Interviewer: The target is a DUF3168 domain-containing protein from Actinomycetes: MRAHMEAVKALLAPLGRDVWFIDVPEGRPIAYPYIILWSSTGRMISETLCGTQSDLDDLLGVTCVGVSPEAVWSVSSLVRAALIDKHPQVDGRYVAELRLYDSQNVQADGDVTLPNSNRHPYFGVDLYSLRSTPA

The starting binder is a nanobody: QVQLQESGGGLVQPGGSLRLSCAASGTTYGLILMGWYRQAPGKERELVASITNSGRPRYAESVEGRFTISRDNVKNTLYLQMNSLKPEDTAMYYCRDEYYGSWGQGTQVTVSS

This is the structural model for those sequences.
């Protein structure tokens, strides 16, 4: 999965937005809008998967974060255009085209406040089907 | 941030049933994908089932047909109905919010022959 996550990040590079795996680092300025990539399984980080050749059939999470609902909608549209029907390139693997599996409507993040404000950032979440087999 | 609390574990005979619950609190965000994981002694933690906010479930091959994941979005509660339990299902069961990566503390399930 790590190689798959890096391949997805590479597809998003032309958007020119920060792309983080799982968490945004604390203590640094946040550049909105930004993107978080995450996975539905812990197996991607598990050391025991390193020696096993198997099919991958997982959900890739893509979270777009912005200062307004319109900013989130705009960047999520660009992410969808960059990912839908694309094949992440992973050495030694046949990776099926990414397909949108499910999504969550844009909502305010009640756990976070914008700098020098009582306002909250907004986010939307897309889930993509990620399928990969040994080549 | 999300706080997760599992319950419903216990001791059951082979072929029996249990229903696990996971109460989620702290936010409604990051609940788009919730999962049940398990860890047997000496083994790595593995995904058992996941479910999206819209109710689309996915299962590990080893439990498909026997386990049913569900959620109540009004109560922010995740469930795992476990039927036809086998000794191989003995493990600590954890719920997880896949968005934030938060874990509950786990609930023990023991299937004793």

Where do they meet?

Designer: On a face of target strands carrying W38, L59, Y101, F123 and V125, with acidic D57, D102 and loop residue D109 alongside. Numbering runs sequentially along each chain, not by an antibody scheme. Every structure and outcome here is computed rather than measured.

Interviewer: Call the best design so far the reference. Binder S54 hydrogen-bonds to target D102, and binder Y100 grazes target D111. Does S54D+Y100N push predicted affinity up or down?

Designer: Far down, and no reliable pose emerges. Aspartate may repel target D102, though the two mutations aren't separated.

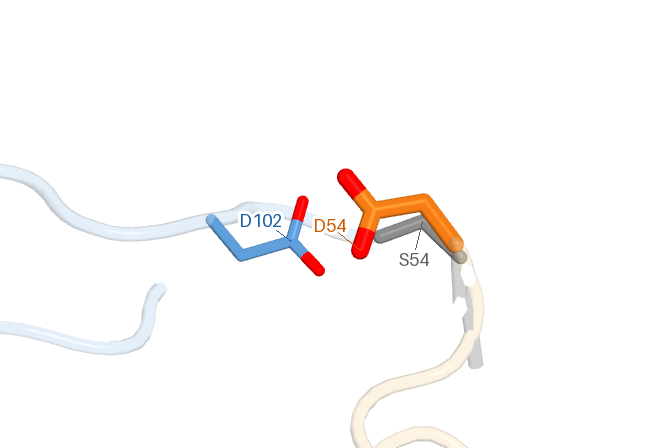
S54D beside target D102, with the old side chain gray, the new one orange and the target blue. Only one of the repeated predictions is pictured each time, with dashes for its possible hydrogen bonds; the text follows the consensus of the predictions, so the two can differ.

Interviewer: Binder R56 lies against target Y101 and hydrogen-bonds to its backbone. Is R56Y expected to bind more strongly?

Designer: No, about as well, so it isn't kept. Tyrosine rests on target Y101 and D102, and binder S54 adds a backbone bond to D102, perhaps offsetting the lost bond.

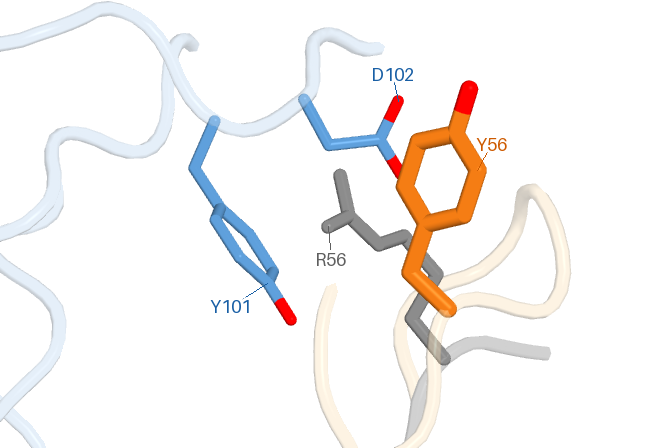
R56Y with target Y101 and D102.

Interviewer: Binder Y99, in CDR3, leans on target W38. Is Y99E predicted to be the better binder?

Designer: Yes, better, and it becomes the reference. Glutamate still meets W38 and hydrogen-bonds to target T63, while binder G30's backbone bonds to target Q107. A carboxylate plausibly suits the threonine hydroxyl.

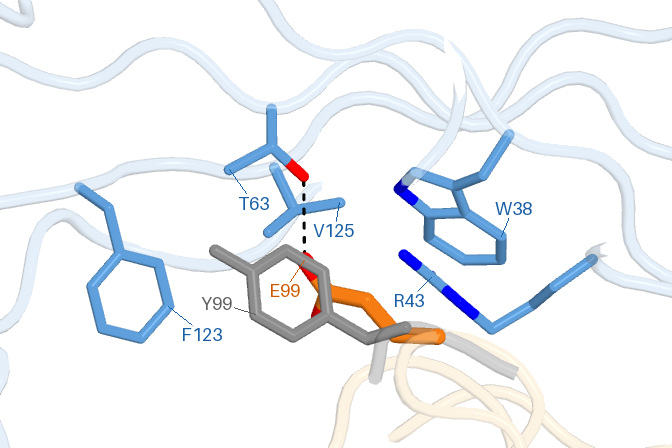
Y99E among target W38, R43 and T63.

Interviewer: Binder N53 brushes target S103 and Q104. Binder R58 salt-bridges target D57, bonds to its backbone and contacts target L59 and Y101. Is N53Q+R58K likely to harm binding?

Designer: Yes, likely very harmful, leaving no dependable pose. Lysine keeps the charge but may lack arginine's reach and bonding geometry; N53Q could also contribute.

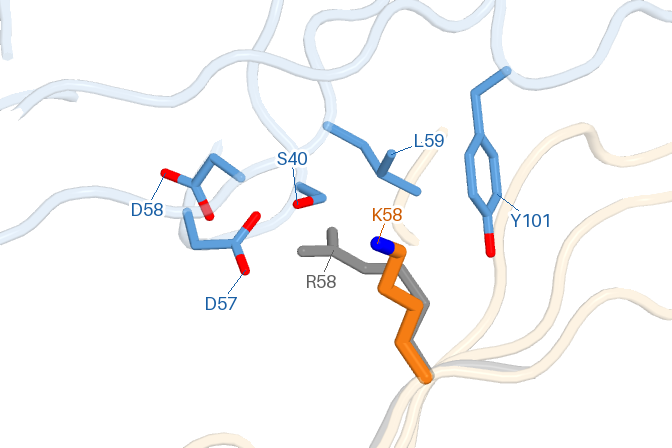
R58K overlaid on the reference pose, near target D57, L59 and Y101.

Interviewer: Binder R56 holds target Y101, and binder R96 skims target S40 and T41. Which way does R56V+R96Q move predicted affinity?

Designer: Sharply down, with no trustworthy placement. Valine may be too short to cover Y101 as arginine and tyrosine do, but R96Q may share the blame.

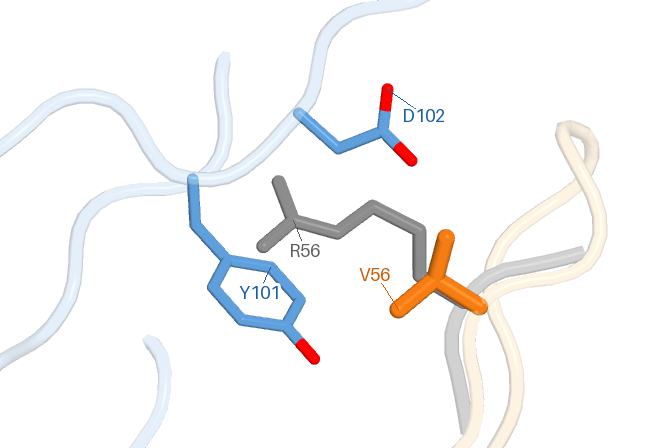
R56V overlaid on the reference pose, by target Y101 and D102.

Interviewer: Binder P57 only just reaches target Y101. Is P57T modelled as a stronger binder?

Designer: No, much weaker, without a convincing pose. So faint a contact doesn't explain that; proline may help shape CDR2 in this design.

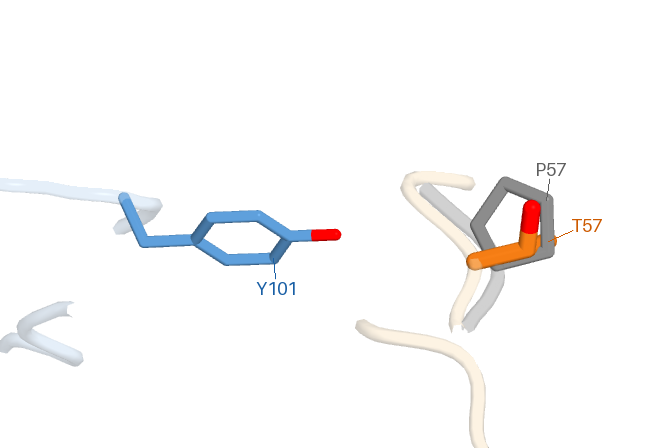
P57T overlaid on the reference pose, beside target Y101.

Interviewer: Binder G30's backbone bonds to target Q104 and Q107, and binder S54 bonds to target D102. Is G30N+S54Q predicted to be better?

Designer: No, worse. N30 merely grazes Q107, and Q54 touches D102 without the bond. Binder I32 and L33 also lose some packing. Small residues may fit these close approaches best.

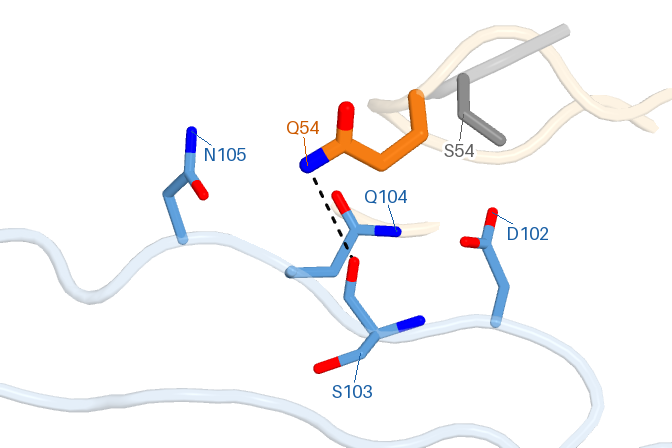
S54Q near target D102, S103 and Q104.

Interviewer: Binder T28 lightly touches target G110 and D111. Is T28S likely to be harmful?

Designer: No, likely neutral, and the reference stands. Serine makes no lasting contact, but there seems little to lose.

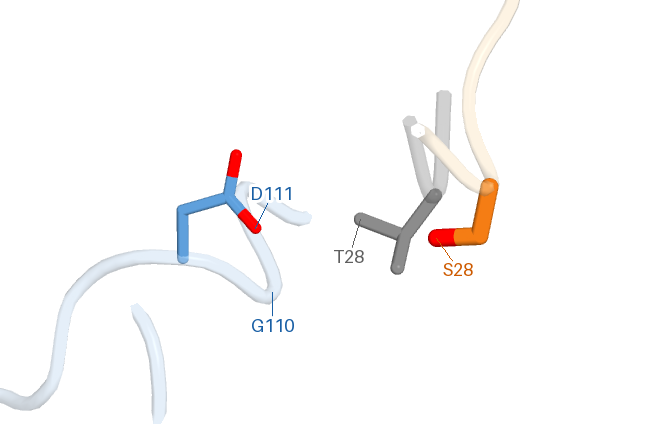
T28S with target G110 and D111.

Interviewer: Binder L33 nestles against target W38, S40, L59 and L127, and binder R58 pairs with target D57. Does L33F+R58Q send expected affinity up or down?

Designer: Steeply down, and the binder can't be placed reliably. Phenylalanine may crowd the patch, and glutamine cannot form a salt bridge; either could be responsible.

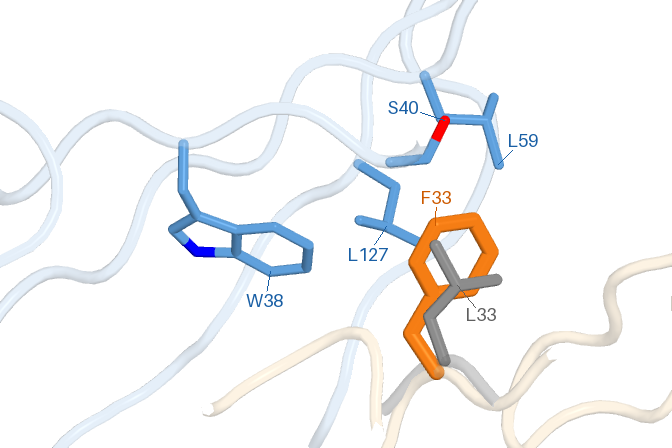
L33F overlaid on the reference pose, among target W38, S40, L59 and L127.

Interviewer: Binder Y29 rests on target D109 and F123, while binder P57 brushes target Y101. Is Y29R+P57T predicted to bind more strongly?

Designer: Yes, and both mutations join the reference. R29 salt-bridges D109 while staying against F123, and binder T27 and T28 gain hydrogen bonds to target D111. T57 still hardly meets Y101. Since P57T alone fares badly, arginine appears to drive the gain, probably by anchoring CDR1 to this acidic loop.

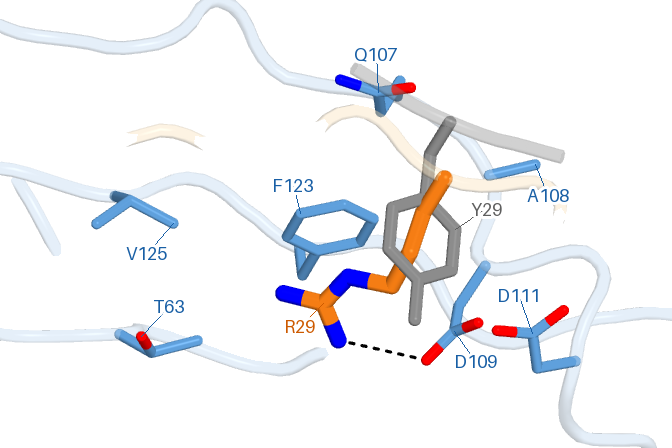
Y29R with target D109, D111 and F123.

Interviewer: Binder T28 now bonds to target D111 through backbone and side chain. Is T28S predicted to be better here?

Designer: No, comparable, so threonine stays. Serine keeps those bonds and also reaches the backbone of target G110 and D111. The shared hydroxyl seems to matter more than threonine's methyl.

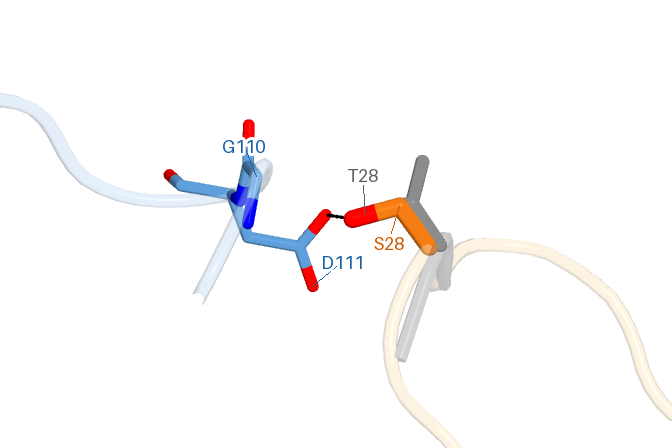
T28S beside target G110 and D111.

Interviewer: Binder R29 engages target D109 and F123, and binder L33 sits against target W38, L59 and L127. Is R29K+L33K likely to hurt binding?

Designer: Yes, likely severely, with no credible pose. Burying lysine's charge among hydrophobic residues is a plausible cause, though R29K's effect isn't isolated.

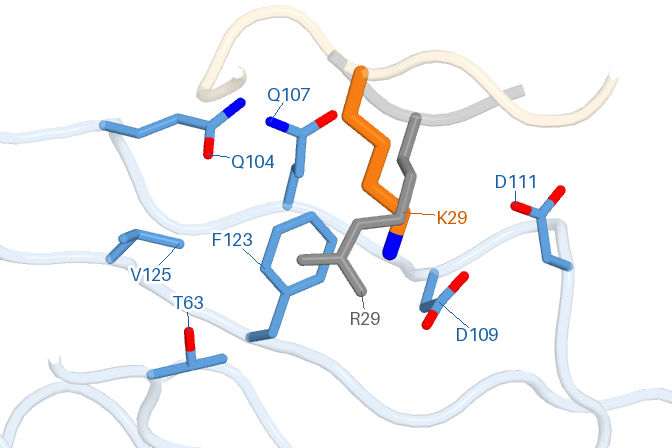
R29K overlaid on the reference pose, near target D109, D111 and F123.

Interviewer: Binder I32 contacts target W38, S103, Q104, V125 and L127; binder E98 contacts target W38 and S40. Does I32S+E98M raise or lower predicted affinity?

Designer: Neither, it seems, and the reference stays. The pose shifts: S32 keeps W38 and V125 and hydrogen-bonds to Q104, while M98 keeps S40. Binder R29, L33 and T52 gain packing as G30 and R58 lose hydrogen bonds, so the changes may cancel.

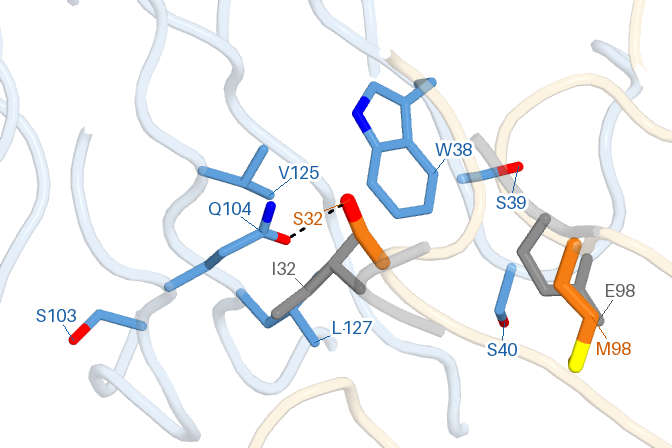
I32S+E98M among target W38, S40, Q104 and V125.

Interviewer: Binder G30's backbone bonds to target Q104, and binder E99 touches target W38 and bonds to target T63. Is G30V+E99P expected to be stronger?

Designer: No, weaker. V30 only skims target Q104 and Q107, and P99 retains just W38. Binder R29 gains a salt bridge to target D111, but binder T28 loses its backbone bond there. The lost bonds probably outweigh that gain.

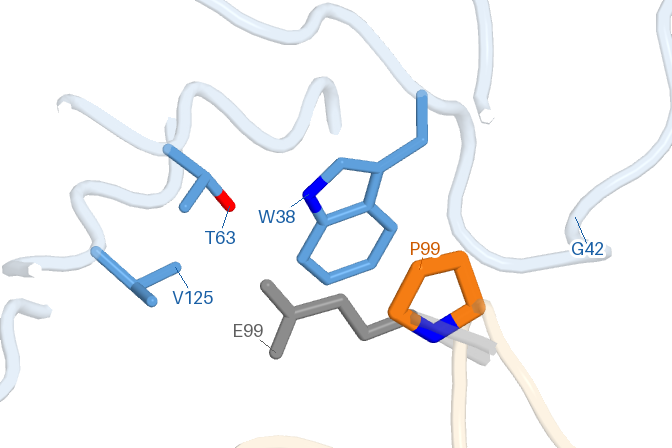
E99P near target W38 and T63.

Interviewer: With binder E99 against target W38 and bonded to target T63, is the reversion E99Y predicted to be better?

Designer: No, worse. Tyrosine touches both but makes no hydrogen bond, supporting the idea that the polar link matters more than bulk.

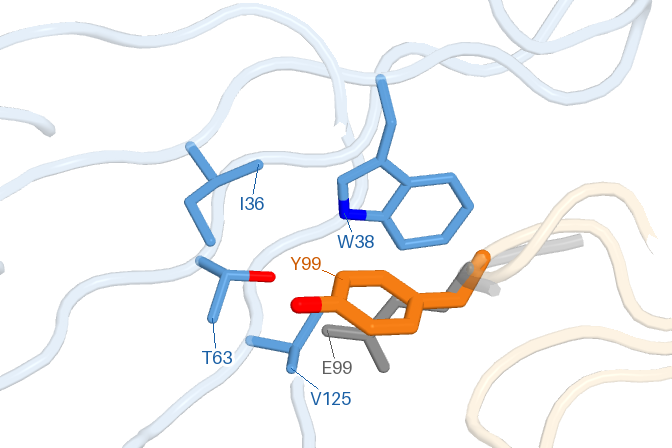
E99Y with target W38, T63 and V125.

Interviewer: From those same contacts with target W38 and T63, is E99D likely to be harmful?

Designer: Yes, likely very harmful, and no pose is convincing. Aspartate has the same charge but is a carbon shorter, which suggests the carboxylate needs glutamate's reach.

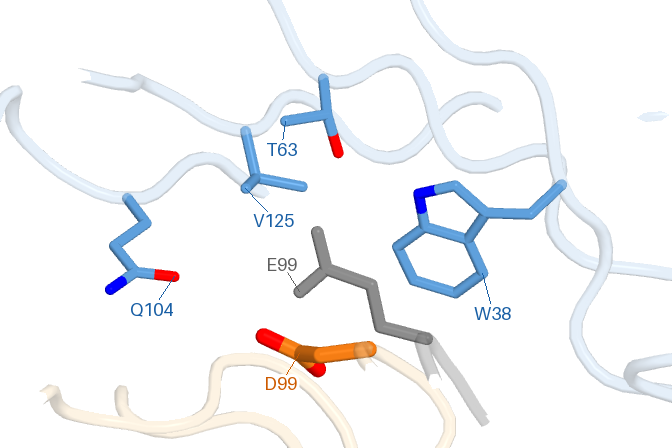
E99D beside target W38 and T63.

Interviewer: Binder R96 grazes target S39, S40 and T41, and binder E98 lies against target W38 and S40. Does R96H+E98H push modelled affinity up or down?

Designer: Down. H96 brushes only T41, while H98 keeps both partners. Such small contact changes don't readily explain the drop.

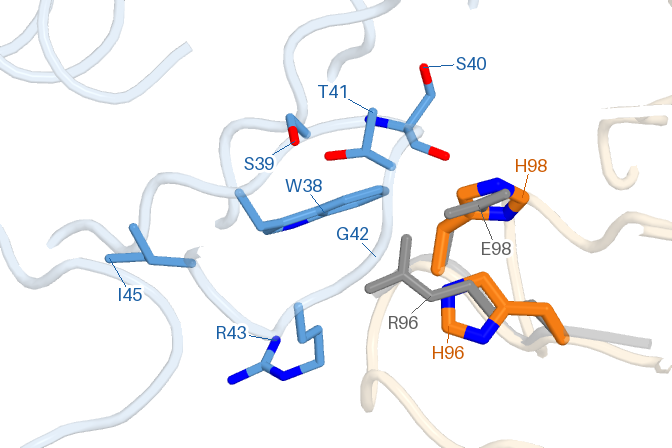
R96H+E98H near target W38, S39, S40 and T41.

Interviewer: Binder L31 faintly touches target Q104, and binder Y59 has no persistent target contact. Is L31Y+Y59V predicted to be a stronger binder?

Designer: Yes, stronger, and it becomes the reference. Neither new residue holds a target contact. The backbone bond to Q104 passes from binder G30 to R29, which also settles against target D109, while binder R56 leaves target D102. The benefit may come indirectly through loop shape, and neither mutation can be credited alone.

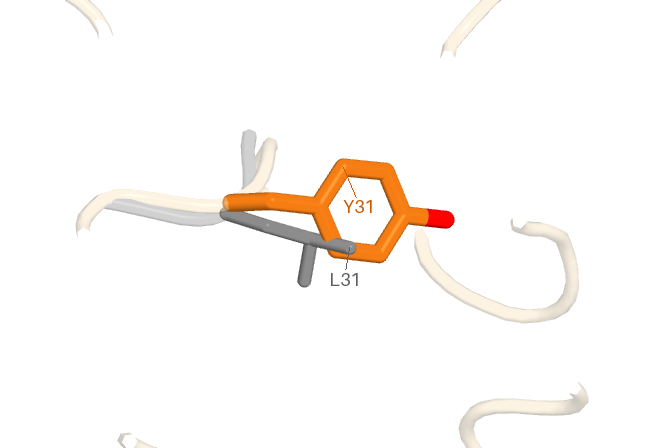
L31Y, with no target residue close enough to draw.

Interviewer: Which design comes out best overall?

Designer: The one carrying Y29R+L31Y+P57T+Y59V+Y99E: QVQLQESGGGLVQPGGSLRLSCAASGTTRGYILMGWYRQAPGKERELVASITNSGRTRVAESVEGRFTISRDNVKNTLYLQMNSLKPEDTAMYYCRDEEYGSWGQGTQVTVSS

It is predicted to bind far better than the start, with moderate confidence in its interface.

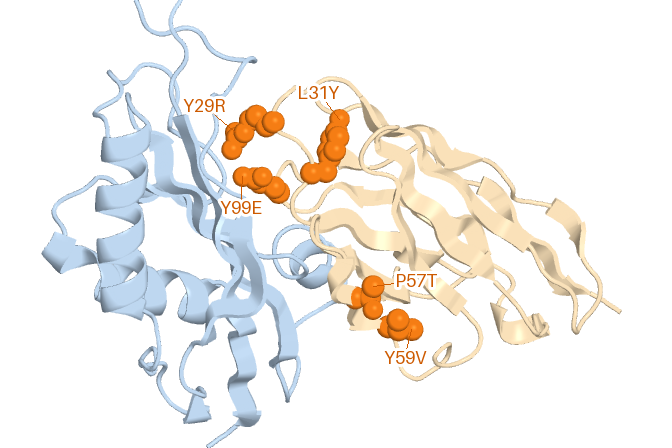
The final complex, target pale blue and binder pale orange, with side chains that differ from the start as orange spheres.

Interviewer: What does this target want from a binder?

Designer: The predictions favor a hydrophobic centre ringed by well-placed polar groups. Binder I32 and L33 cover the patch around target W38, although serine at 32 is tolerated alongside E98M. At binder position 99 they favor glutamate, long enough to lie against W38 and bond to target T63. The target's acidic D109 and D111 suit arginine at binder position 29 and hydroxyl side chains at 27 and 28.

In CDR2, the small hydroxyl residues T52 and S54 bond to target D102, R58 pairs with target D57, and arginine or tyrosine at 56 covers target Y101. Binder Y37 and R96 bond to the backbone of target S40 in the final model.

The predictions disfavor aspartate or tyrosine at binder position 99, and P57T without Y29R. Less certainly, because the mutations come in pairs, they disfavor enlarging binder G30 or S54, putting bulk or charge at 33, shortening 56 to valine, and replacing R58 or R96.